# Nanobody edits against a Luteimonas antibiotic biosynthesis monooxygenase

The starting design is a 116-residue nanobody (VHH) modelled against an antibiotic biosynthesis monooxygenase from Luteimonas. All structures here are computed, and every verdict on binding comes from calculation rather than measurement.

Target sequence: MPTSHADARYGLTGTMRATPGNRDAVVALLLRDVAELKPAGCHLYVVGLDPEDADLIRVTEVWDSRQAHRDSLQLPSVRAAIAEAMPMLTGEFTRTEFSAVGGLGLPE

Starting nanobody: QVQLQESGGGLVQAGGSLRLSCAASGNFTDDDLFGWYRQAPGKEREFVAGIILGFTFYADSVKGRFTISRDNAKNTVYLQMNSLKPEDTAVYYCAAGTEDSTEDYWGQGTQVTVSS

A model of the two together, with the target as the first chain:
């Protein structure tokens, strides 16, 4: 069955920059406890390494709704990961929202 | 797009207080991570404090002395700095997610100088 735009989910993509030497440690924190995200309404959570910038991390996410994403930020595991990661980040962030209308690997 | 402007720095004696402001313009919500960073001469820029959804995070060096807060009605994030030490002397920068990465990333910041 084709997915209509009325069923669009909340998409979020962004970057963050680790302080030199800390990218792998930040990535490990971002990937810790990721199994908790699915019951919280996450459908896609991809953490990527920028191929040209050794400090840059890319993250792309798809959620049931913006509210589901907001609720996930209250999870103790997520708050702990943020608290541990912040000292290893430079404060250079980007963030873009989009309507996720479908895709291979996403639920119909 | 979000634009950020820091203010509230100045000269203060050790043990004193200052409140920094980070005024944001454009469309943002409280699920955007906001952070304060600082850079002293000859040192790397370091994390000071962050806030997302009312949850606050602090570097160990400032815990119990600094408080970050957010006024959603004014699109402004504050850093209340109490019990200031000479070691807190730095340029303080506000950071949040932005879609425009071609401009000066940190701007000018706001200078905080703590004297004995």
């Amino acid at each position: 069955m084709p997915t209509s735009h009325a069923d669009a989910r909340y998409g979020l993509t962004g970057t963050m920059r680790a302080t030199p030497g800390n990218r792998d440690a930040v990535v490990a924190l971002l990937l810790r406890d990721v199994a908790e995200l699915k019951p919280a309404g996450c459908h896609l959570y991809v953490v990527g390494l920028d191929p040209e910038d050794a400090d840059l991390i890319r993250v792309t996410e798809v959620w049931d709704s913006r509210q589901a994403h907001r609720d996930s930020l209250q999870l103790p595991s997520v708050r702990a990961a943020i608290a541990e990661a912040m000292p290893m980040l430079t404060g250079e962030f980007t963030r873009t929202e989009f309507s996720a209308v479908g895709g291979l690997g996403l639920p119909e | 797009q979000v634009q950020l402007q820091e203010s509230g720095g100045g000269l203060v004696q050790a043990g004193g207080s200052l409140r920094l402001s980070c005024a944001a313009s454009g469309n943002f919500t409280d699920d955007d991570l906001f952070g304060w960073y600082r850079q002293a001469p000859g040192k790397e820029r370091e994390f000071v404090a962050g806030i997302i959804l009312g949850f606050t995070f602090y570097a160990d060096s400032v815990k119990g002395r600094f408080t970050i807060s957010r006024d959603n009605a004014k699109n402004t994030v504050y850093l209340q700095m109490n019990s200031l030490k000479p070691e807190d002397t730095a340029v303080y920068y506000c950071a949040a997610g932005t879609e425009d990465s071609t401009e000066d990333y940190w701007g000018q910041g706001t200078q905080v100088t703590v004297s004995s």

Numbering is sequential along each chain and follows no antibody scheme.

CDR1 faces a cluster of target arginines. Binder T29 hydrogen-bonds to R66, D30 forms a salt bridge with R70, D31 with R66, R70 and R95, and D32 with R95. Next to them, binder L33 lies against target M86 and F93.

CDR2 covers a helical surface, with binder I52 on target L73, L53 on R70 and L73, F55 on Q74 and R79, and F57 on I82 and A83. Framework residues Y37, F47 and W106 meet the target stretch from M86 to E92. In CDR3, A95 touches target G91, and T98 makes a backbone hydrogen bond with F93.

Each variant is compared with the baseline, the best design up to that point.

## T98D

The T98D variant's predicted affinity sinks far below the baseline. Binder T98 pairs its backbone with target F93, whereas the aspartate variant cannot be placed on the target with confidence. Threonine's branched side chain suits an extended backbone and aspartate does so poorly, which may undermine the pairing. Without a reliable pose this remains a guess. The starting design stays the baseline.

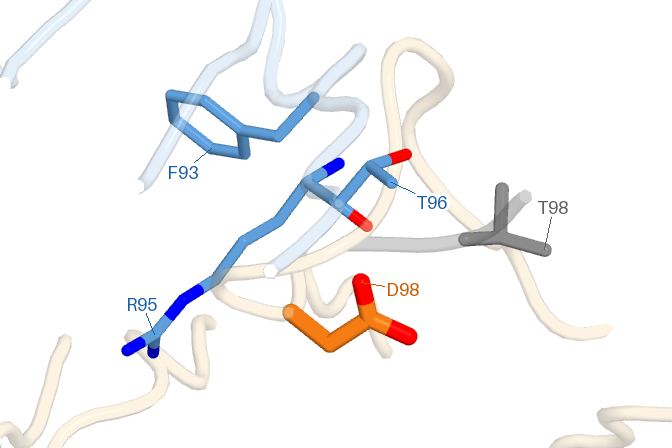
T98D laid onto the earlier design's pose, with the old side chain gray, the new one orange and target F93, R95 and T96 blue. These views use one predicted model apiece and draw its polar contacts as dashes; the text counts only contacts that most of the models share.

## D31Q

D31Q seems to diminish modelled affinity severely. Binder D31 forms salt bridges with target R66, R70 and R95, rests against R70 and hydrogen-bonds to the R95 backbone. With glutamine, no dependable complex emerges. This starting pose plausibly relies on the aspartate to hold the arginine cluster, a job that a neutral amide does less well. D31 stays.

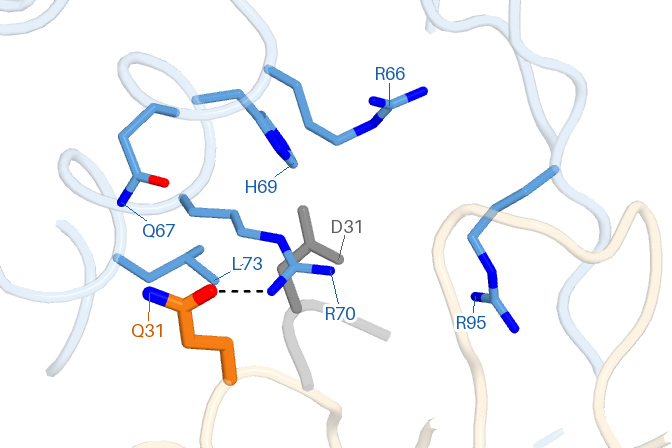
D31Q with target R66, Q67, H69, R70, L73 and R95.

## L53Y

The computed affinity conferred by L53Y trails the baseline by a wide margin. Tyrosine in this CDR2 position touches target R70 and L73, just as leucine does. Elsewhere, binder F55 gains L73, but D31 no longer rests against R70 and binder D104 comes near the like-charged target E92. The larger ring may disturb the fit around it, and the edit is dropped.

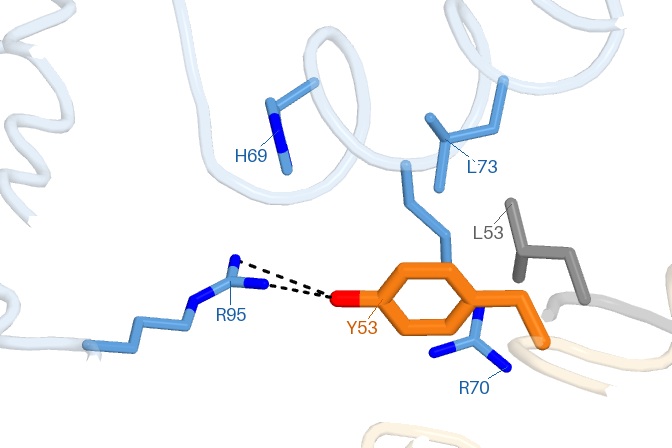
L53Y with target H69, R70, L73 and R95.

## F55R

F55R is likely a major setback for predicted binding. Binder F55 lies against target Q74 and R79, while the arginine variant has no trustworthy pose. Replacing a flat, nonpolar ring with a positive charge beside R79 could both cost packing and add repulsion. The baseline keeps F55.

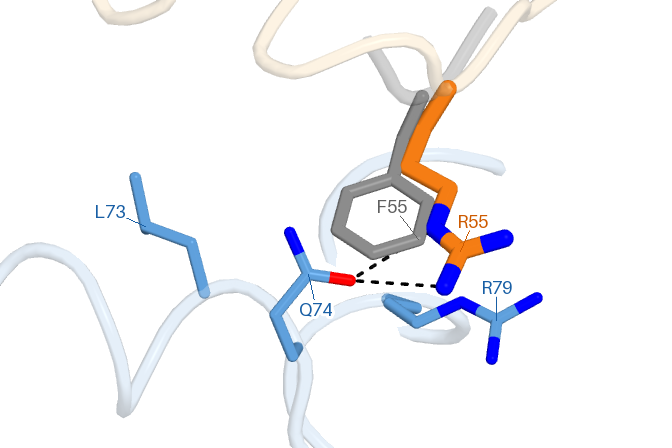
F55R with target L73, Q74 and R79.

## D30Q

The D30Q variant's affinity is predicted to rise above the baseline. Binder D30 has a salt bridge with target R70, whereas Q30 makes no lasting contact, and the pose shifts. Binder D31 gives up its salt bridges with R66 and R95 and its hydrogen bond to the R95 backbone. In exchange, CDR3 engages: E99 forms a salt bridge with R66, and T102 pairs backbones with R95.

The gain seems to come from this rearrangement, since the glutamine itself holds nothing. D30Q becomes the baseline.

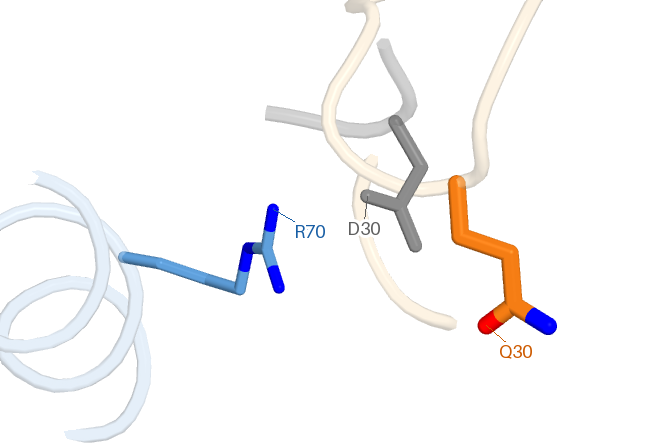
D30Q with target R70.

## F57Y

F57Y seems to diminish computed affinity. In the shifted pose, binder F57 covers target I82, A83 and M86. Tyrosine keeps I82 and A83 but touches R79 in place of M86. Binder L33 gains target F93 and F55 gains Q74, while the backbone bond between T102 and target R95 disappears. That lost bond may matter more than the added hydroxyl does locally. The edit is not kept.

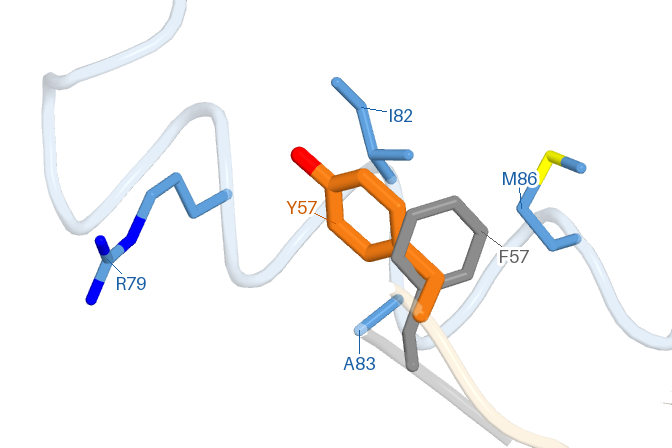
F57Y with target R79, I82, A83 and M86.

## D104N

The predicted affinity conferred by D104N exceeds that of the baseline. Binder D104, in CDR3, rests against target F93 and forms a salt bridge with R95. Asparagine loses the bridge but keeps the F93 contact, and adds hydrogen bonds to the backbones of G91 and F93. Binder L53 also picks up R70.

An amide side chain can donate a hydrogen bond to a backbone carbonyl, which a charged aspartate cannot, and this probably suits the exposed edge of the target strand. The baseline is now D30Q/D104N.

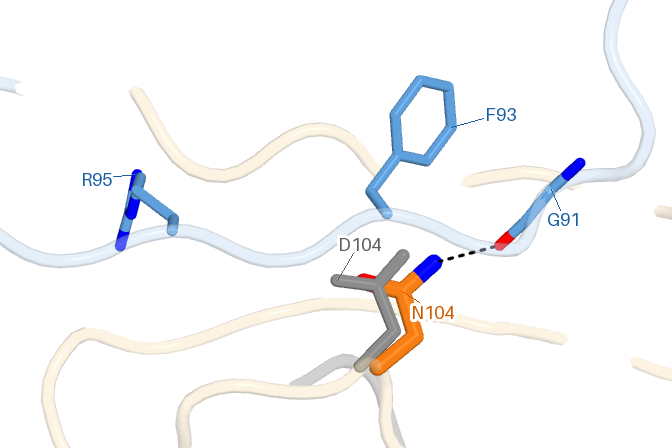
D104N with target G91, F93 and R95.

## G97F

G97F is likely a setback for modelled binding. Binder G97 only grazes target R95, while phenylalanine makes real contact with G91 and F93. The added contact does not explain the decline. One possibility is that CDR3 needs the flexibility or small size of glycine here. G97 stays.

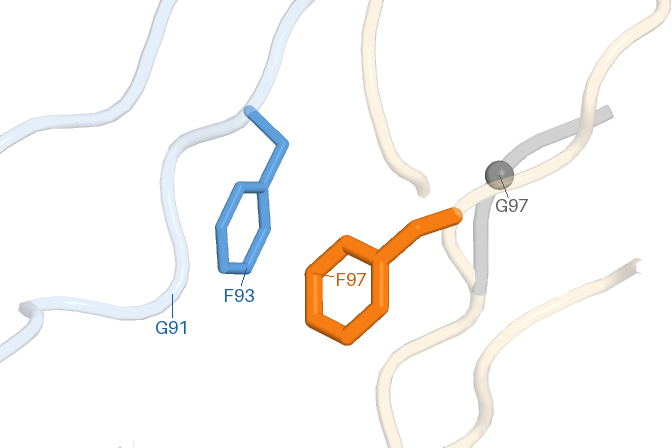
G97F with target G91 and F93.

## F57Y

On the D30Q/D104N background, the F57Y variant's predicted affinity stays about level with the baseline. Tyrosine again trades target M86 for R79 while holding I82 and A83, and binder F55 exchanges I82 for Q74. This time the T102 backbone bond is not lost, which may be why the same edit costs less. With no gain on either background, F57 stays.

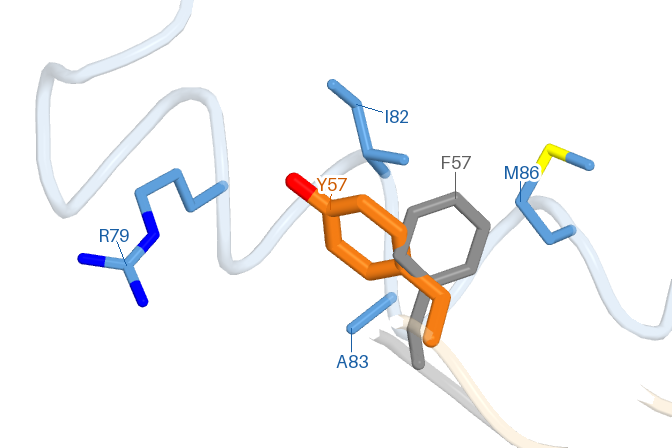
F57Y with target R79, I82, A83 and M86.

## D31Y

D31Y seems to enhance computed affinity. By now, binder D31 engages only target R70, through packing and a salt bridge. Tyrosine keeps the packing, and binder E99 takes over the salt bridge with R70 and no longer sits close to the like-charged target E97. Binder L53 loses R70 and F55 loses I82.

An aromatic face is a good partner for arginine's flat, positive end, so R70 plausibly gets both a ring and a counter-charge. Unlike D31Q, this edit comes when D31 no longer holds the whole arginine cluster. The baseline becomes D30Q/D31Y/D104N.

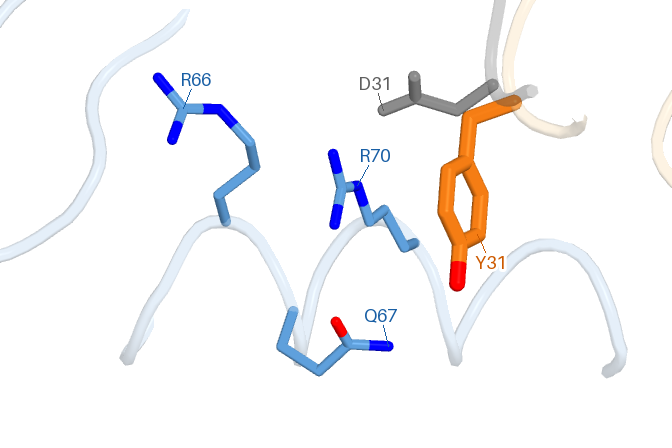
D31Y with target R66, Q67 and R70.

## D100Y

The affinity expected from D100Y falls far short of the baseline. Binder D100 only brushes target E97, and tyrosine does little more with R66, R95 and E97. The larger changes are elsewhere: binder Y31 leaves R70, and both L33 and F57 leave M86. New contacts of binder D32 and L53 with R70, and of F55 with L73, apparently do not compensate. The ring may unsettle CDR3 and the interface around it, so D100 stays.

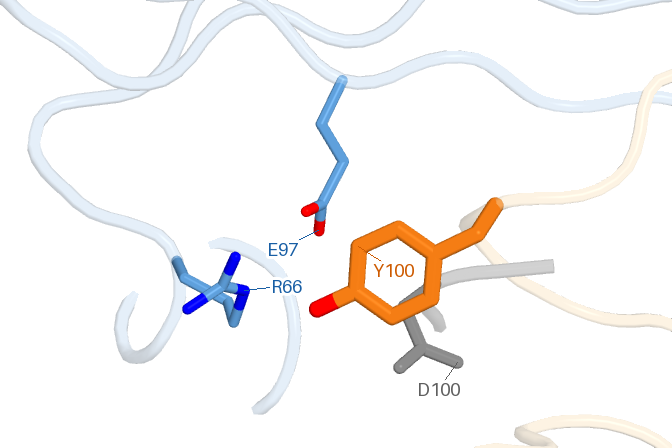
D100Y with target R66 and E97.

## T102F

T102F is likely a wash for predicted binding. Threonine and phenylalanine at this binder position make the same backbone hydrogen bond with target R95. The ring adds contact with target T94, and binder E99 settles against R66, with no clear benefit. The position appears to contribute mainly through its backbone. The baseline retains T102.

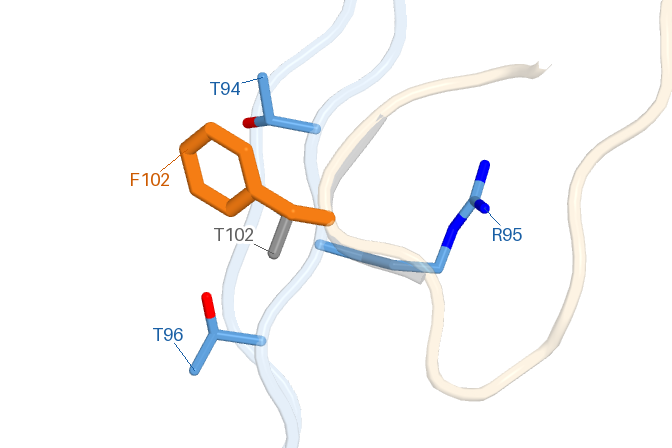
T102F with target T94, R95 and T96.

## F55R

On the D30Q/D31Y/D104N background, the F55R variant's modelled affinity sinks below the baseline. Arginine lies against target R79 as phenylalanine does, but brings like charges together, and binder F57 loses M86. The penalty is smaller than on the starting design, and this time the pose supports the idea of repulsion. F55 stays.

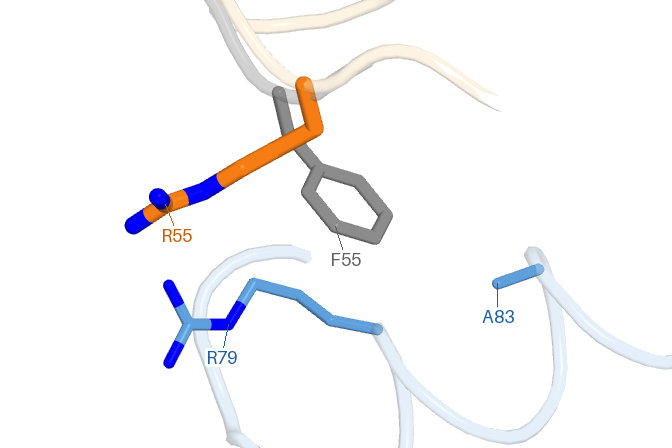
F55R with target R79 and A83.

## Y31L

Y31L seems to diminish predicted affinity sharply. Binder Y31 rests against target R70, whereas leucine finds no consistent partner. Binder L33 and F57 both lose M86, and salt bridges from D32 to R70 and from E99 to R66 do not rescue the design. Hydrophobicity alone appears insufficient here, perhaps because leucine lacks the reach and flat face of tyrosine. Y31 is retained.

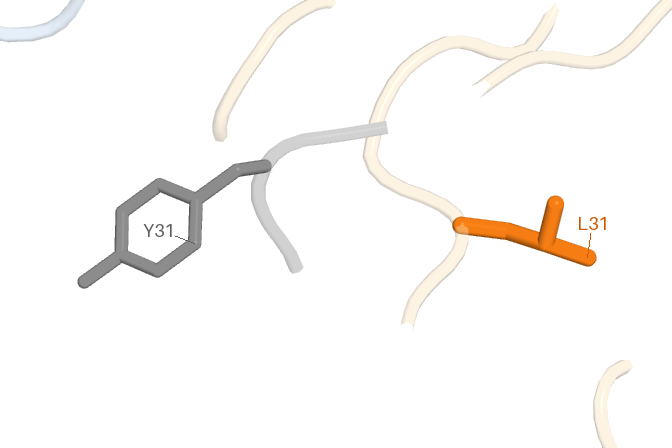
Y31L with the old binder laid onto the new pose and no target residue near enough to draw.

## L33R

The computed affinity conferred by L33R trails the baseline. Binder L33 makes a nonpolar contact with target M86, which arginine gives up while placing a positive charge near target R95. Binder Y31 also loses R70, and F57 loses M86. Binder D32 gains a salt bridge with R95, E44 reaches target P20 and L53 touches R70, but repulsion and the poorer cover of M86 probably outweigh these. The edit is dropped.

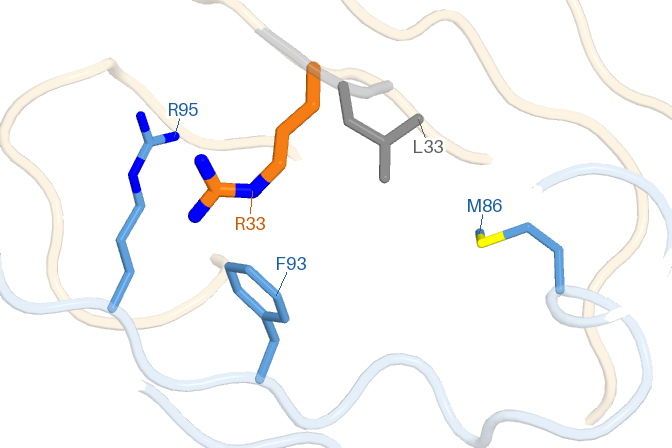
L33R with target M86, F93 and R95.

## L53Y

L53Y is likely a large setback for predicted binding on the current baseline too. Binder L53 touches only target L73, whereas tyrosine spreads across H69, R70 and L73, and the pose shifts. Binder F55 gains L73 and Q74, and D32 forms a salt bridge with R70. However, Y31 leaves R70, L33 leaves M86 and F47 leaves P87.

In both L53Y variants, binder position 31 loses its packing against R70, which suggests that the ring competes for that space. L53 stays.

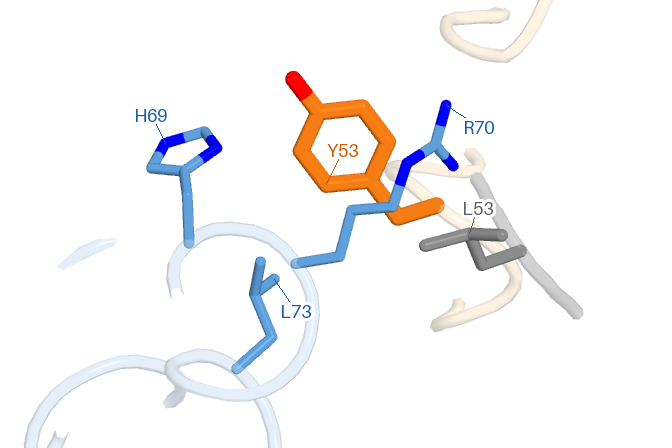
L53Y with target H69, R70 and L73, the old binder laid onto the new pose.

## L53S

The L53S variant's affinity is expected to stay about level with the baseline. Serine gives up leucine's firm contact with target L73 and only skims L73, Q74 and R79. Binder I52 moves onto L73, F55 gains I82 and E99 rests against R66. These contacts may make up for the smaller side chain. The baseline is unchanged.

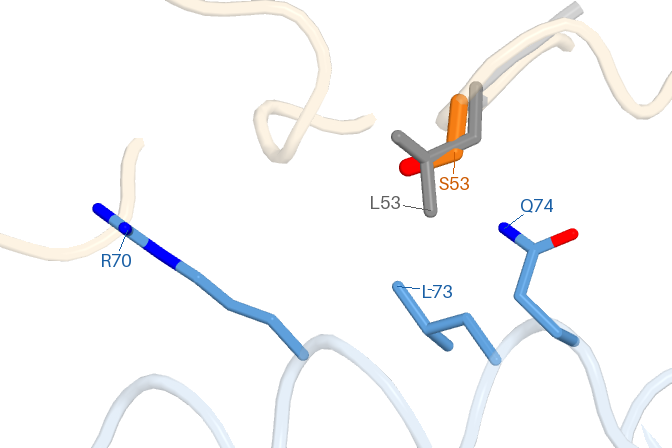
L53S with target R70, L73 and Q74.

## L53N

L53N seems to leave modelled affinity intact. Asparagine drops leucine's contact with target L73 and only grazes Q74 and R79, while binder L33 loses M86. No new contact compensates, so the leucine's packing appears dispensable. Together with serine and tyrosine, this suggests that position 53 tolerates polarity better than bulk. The edit is not carried forward.

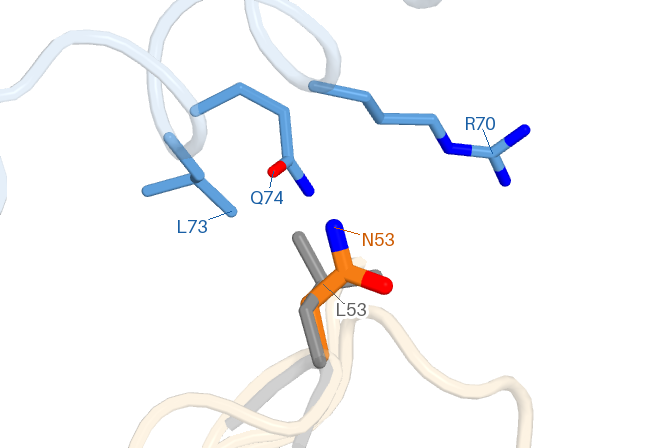
L53N with target R70, L73 and Q74.

## The final design

The best design overall is D30Q/D31Y/D104N. Its predicted binding is far better than that of the starting design, and its interface is modelled with confidence.

Final sequence: QVQLQESGGGLVQAGGSLRLSCAASGNFTQYDLFGWYRQAPGKEREFVAGIILGFTFYADSVKGRFTISRDNAKNTVYLQMNSLKPEDTAVYYCAAGTEDSTENYWGQGTQVTVSS

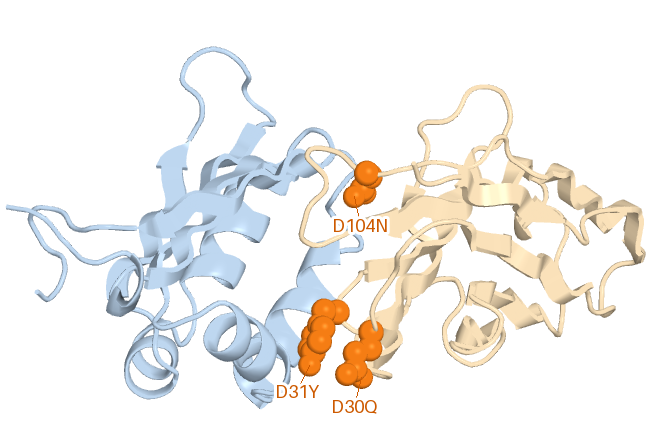
The final complex, with the target pale blue, the binder pale orange and the side chains that differ from the start shown as orange spheres.

## What this target wants from a binder

At the target's arginine cluster, the predictions favor an aromatic ring working with a well-placed acid. Binder Y31 rests against R70, while E99 forms a salt bridge with R70 and hydrogen-bonds to the R95 backbone. Removing an acid can help, as at binder positions 30, 31 and 104, but this depends on the replacement and the pose. Glutamine at 31 on the starting design and leucine there later both fare badly.

Along the target's G91 to R95 stretch, the predictions favor hydrogen bonds to the backbone. Binder N104 supplies a neutral amide for G91, and T102 pairs with R95 through its own backbone, a bond that phenylalanine preserves. Framework Y37 and W106 cover G91.

Around target I82, A83, M86 and P87, nonpolar cover from binder L33, F47 and F57 is favored, with F55 against R79. Several weaker variants lose contact with M86, although losing a single contact there can be tolerated. Position 53 accepts leucine, serine or asparagine.

The predictions disfavor arginine at binder positions 33 and 55, where it meets target arginines, aspartate at 98, and aromatic bulk at 53, 97 and 100. Extra contact at the edited residue is a poor guide by itself, and the favored designs are those that also keep the rest of the interface seated.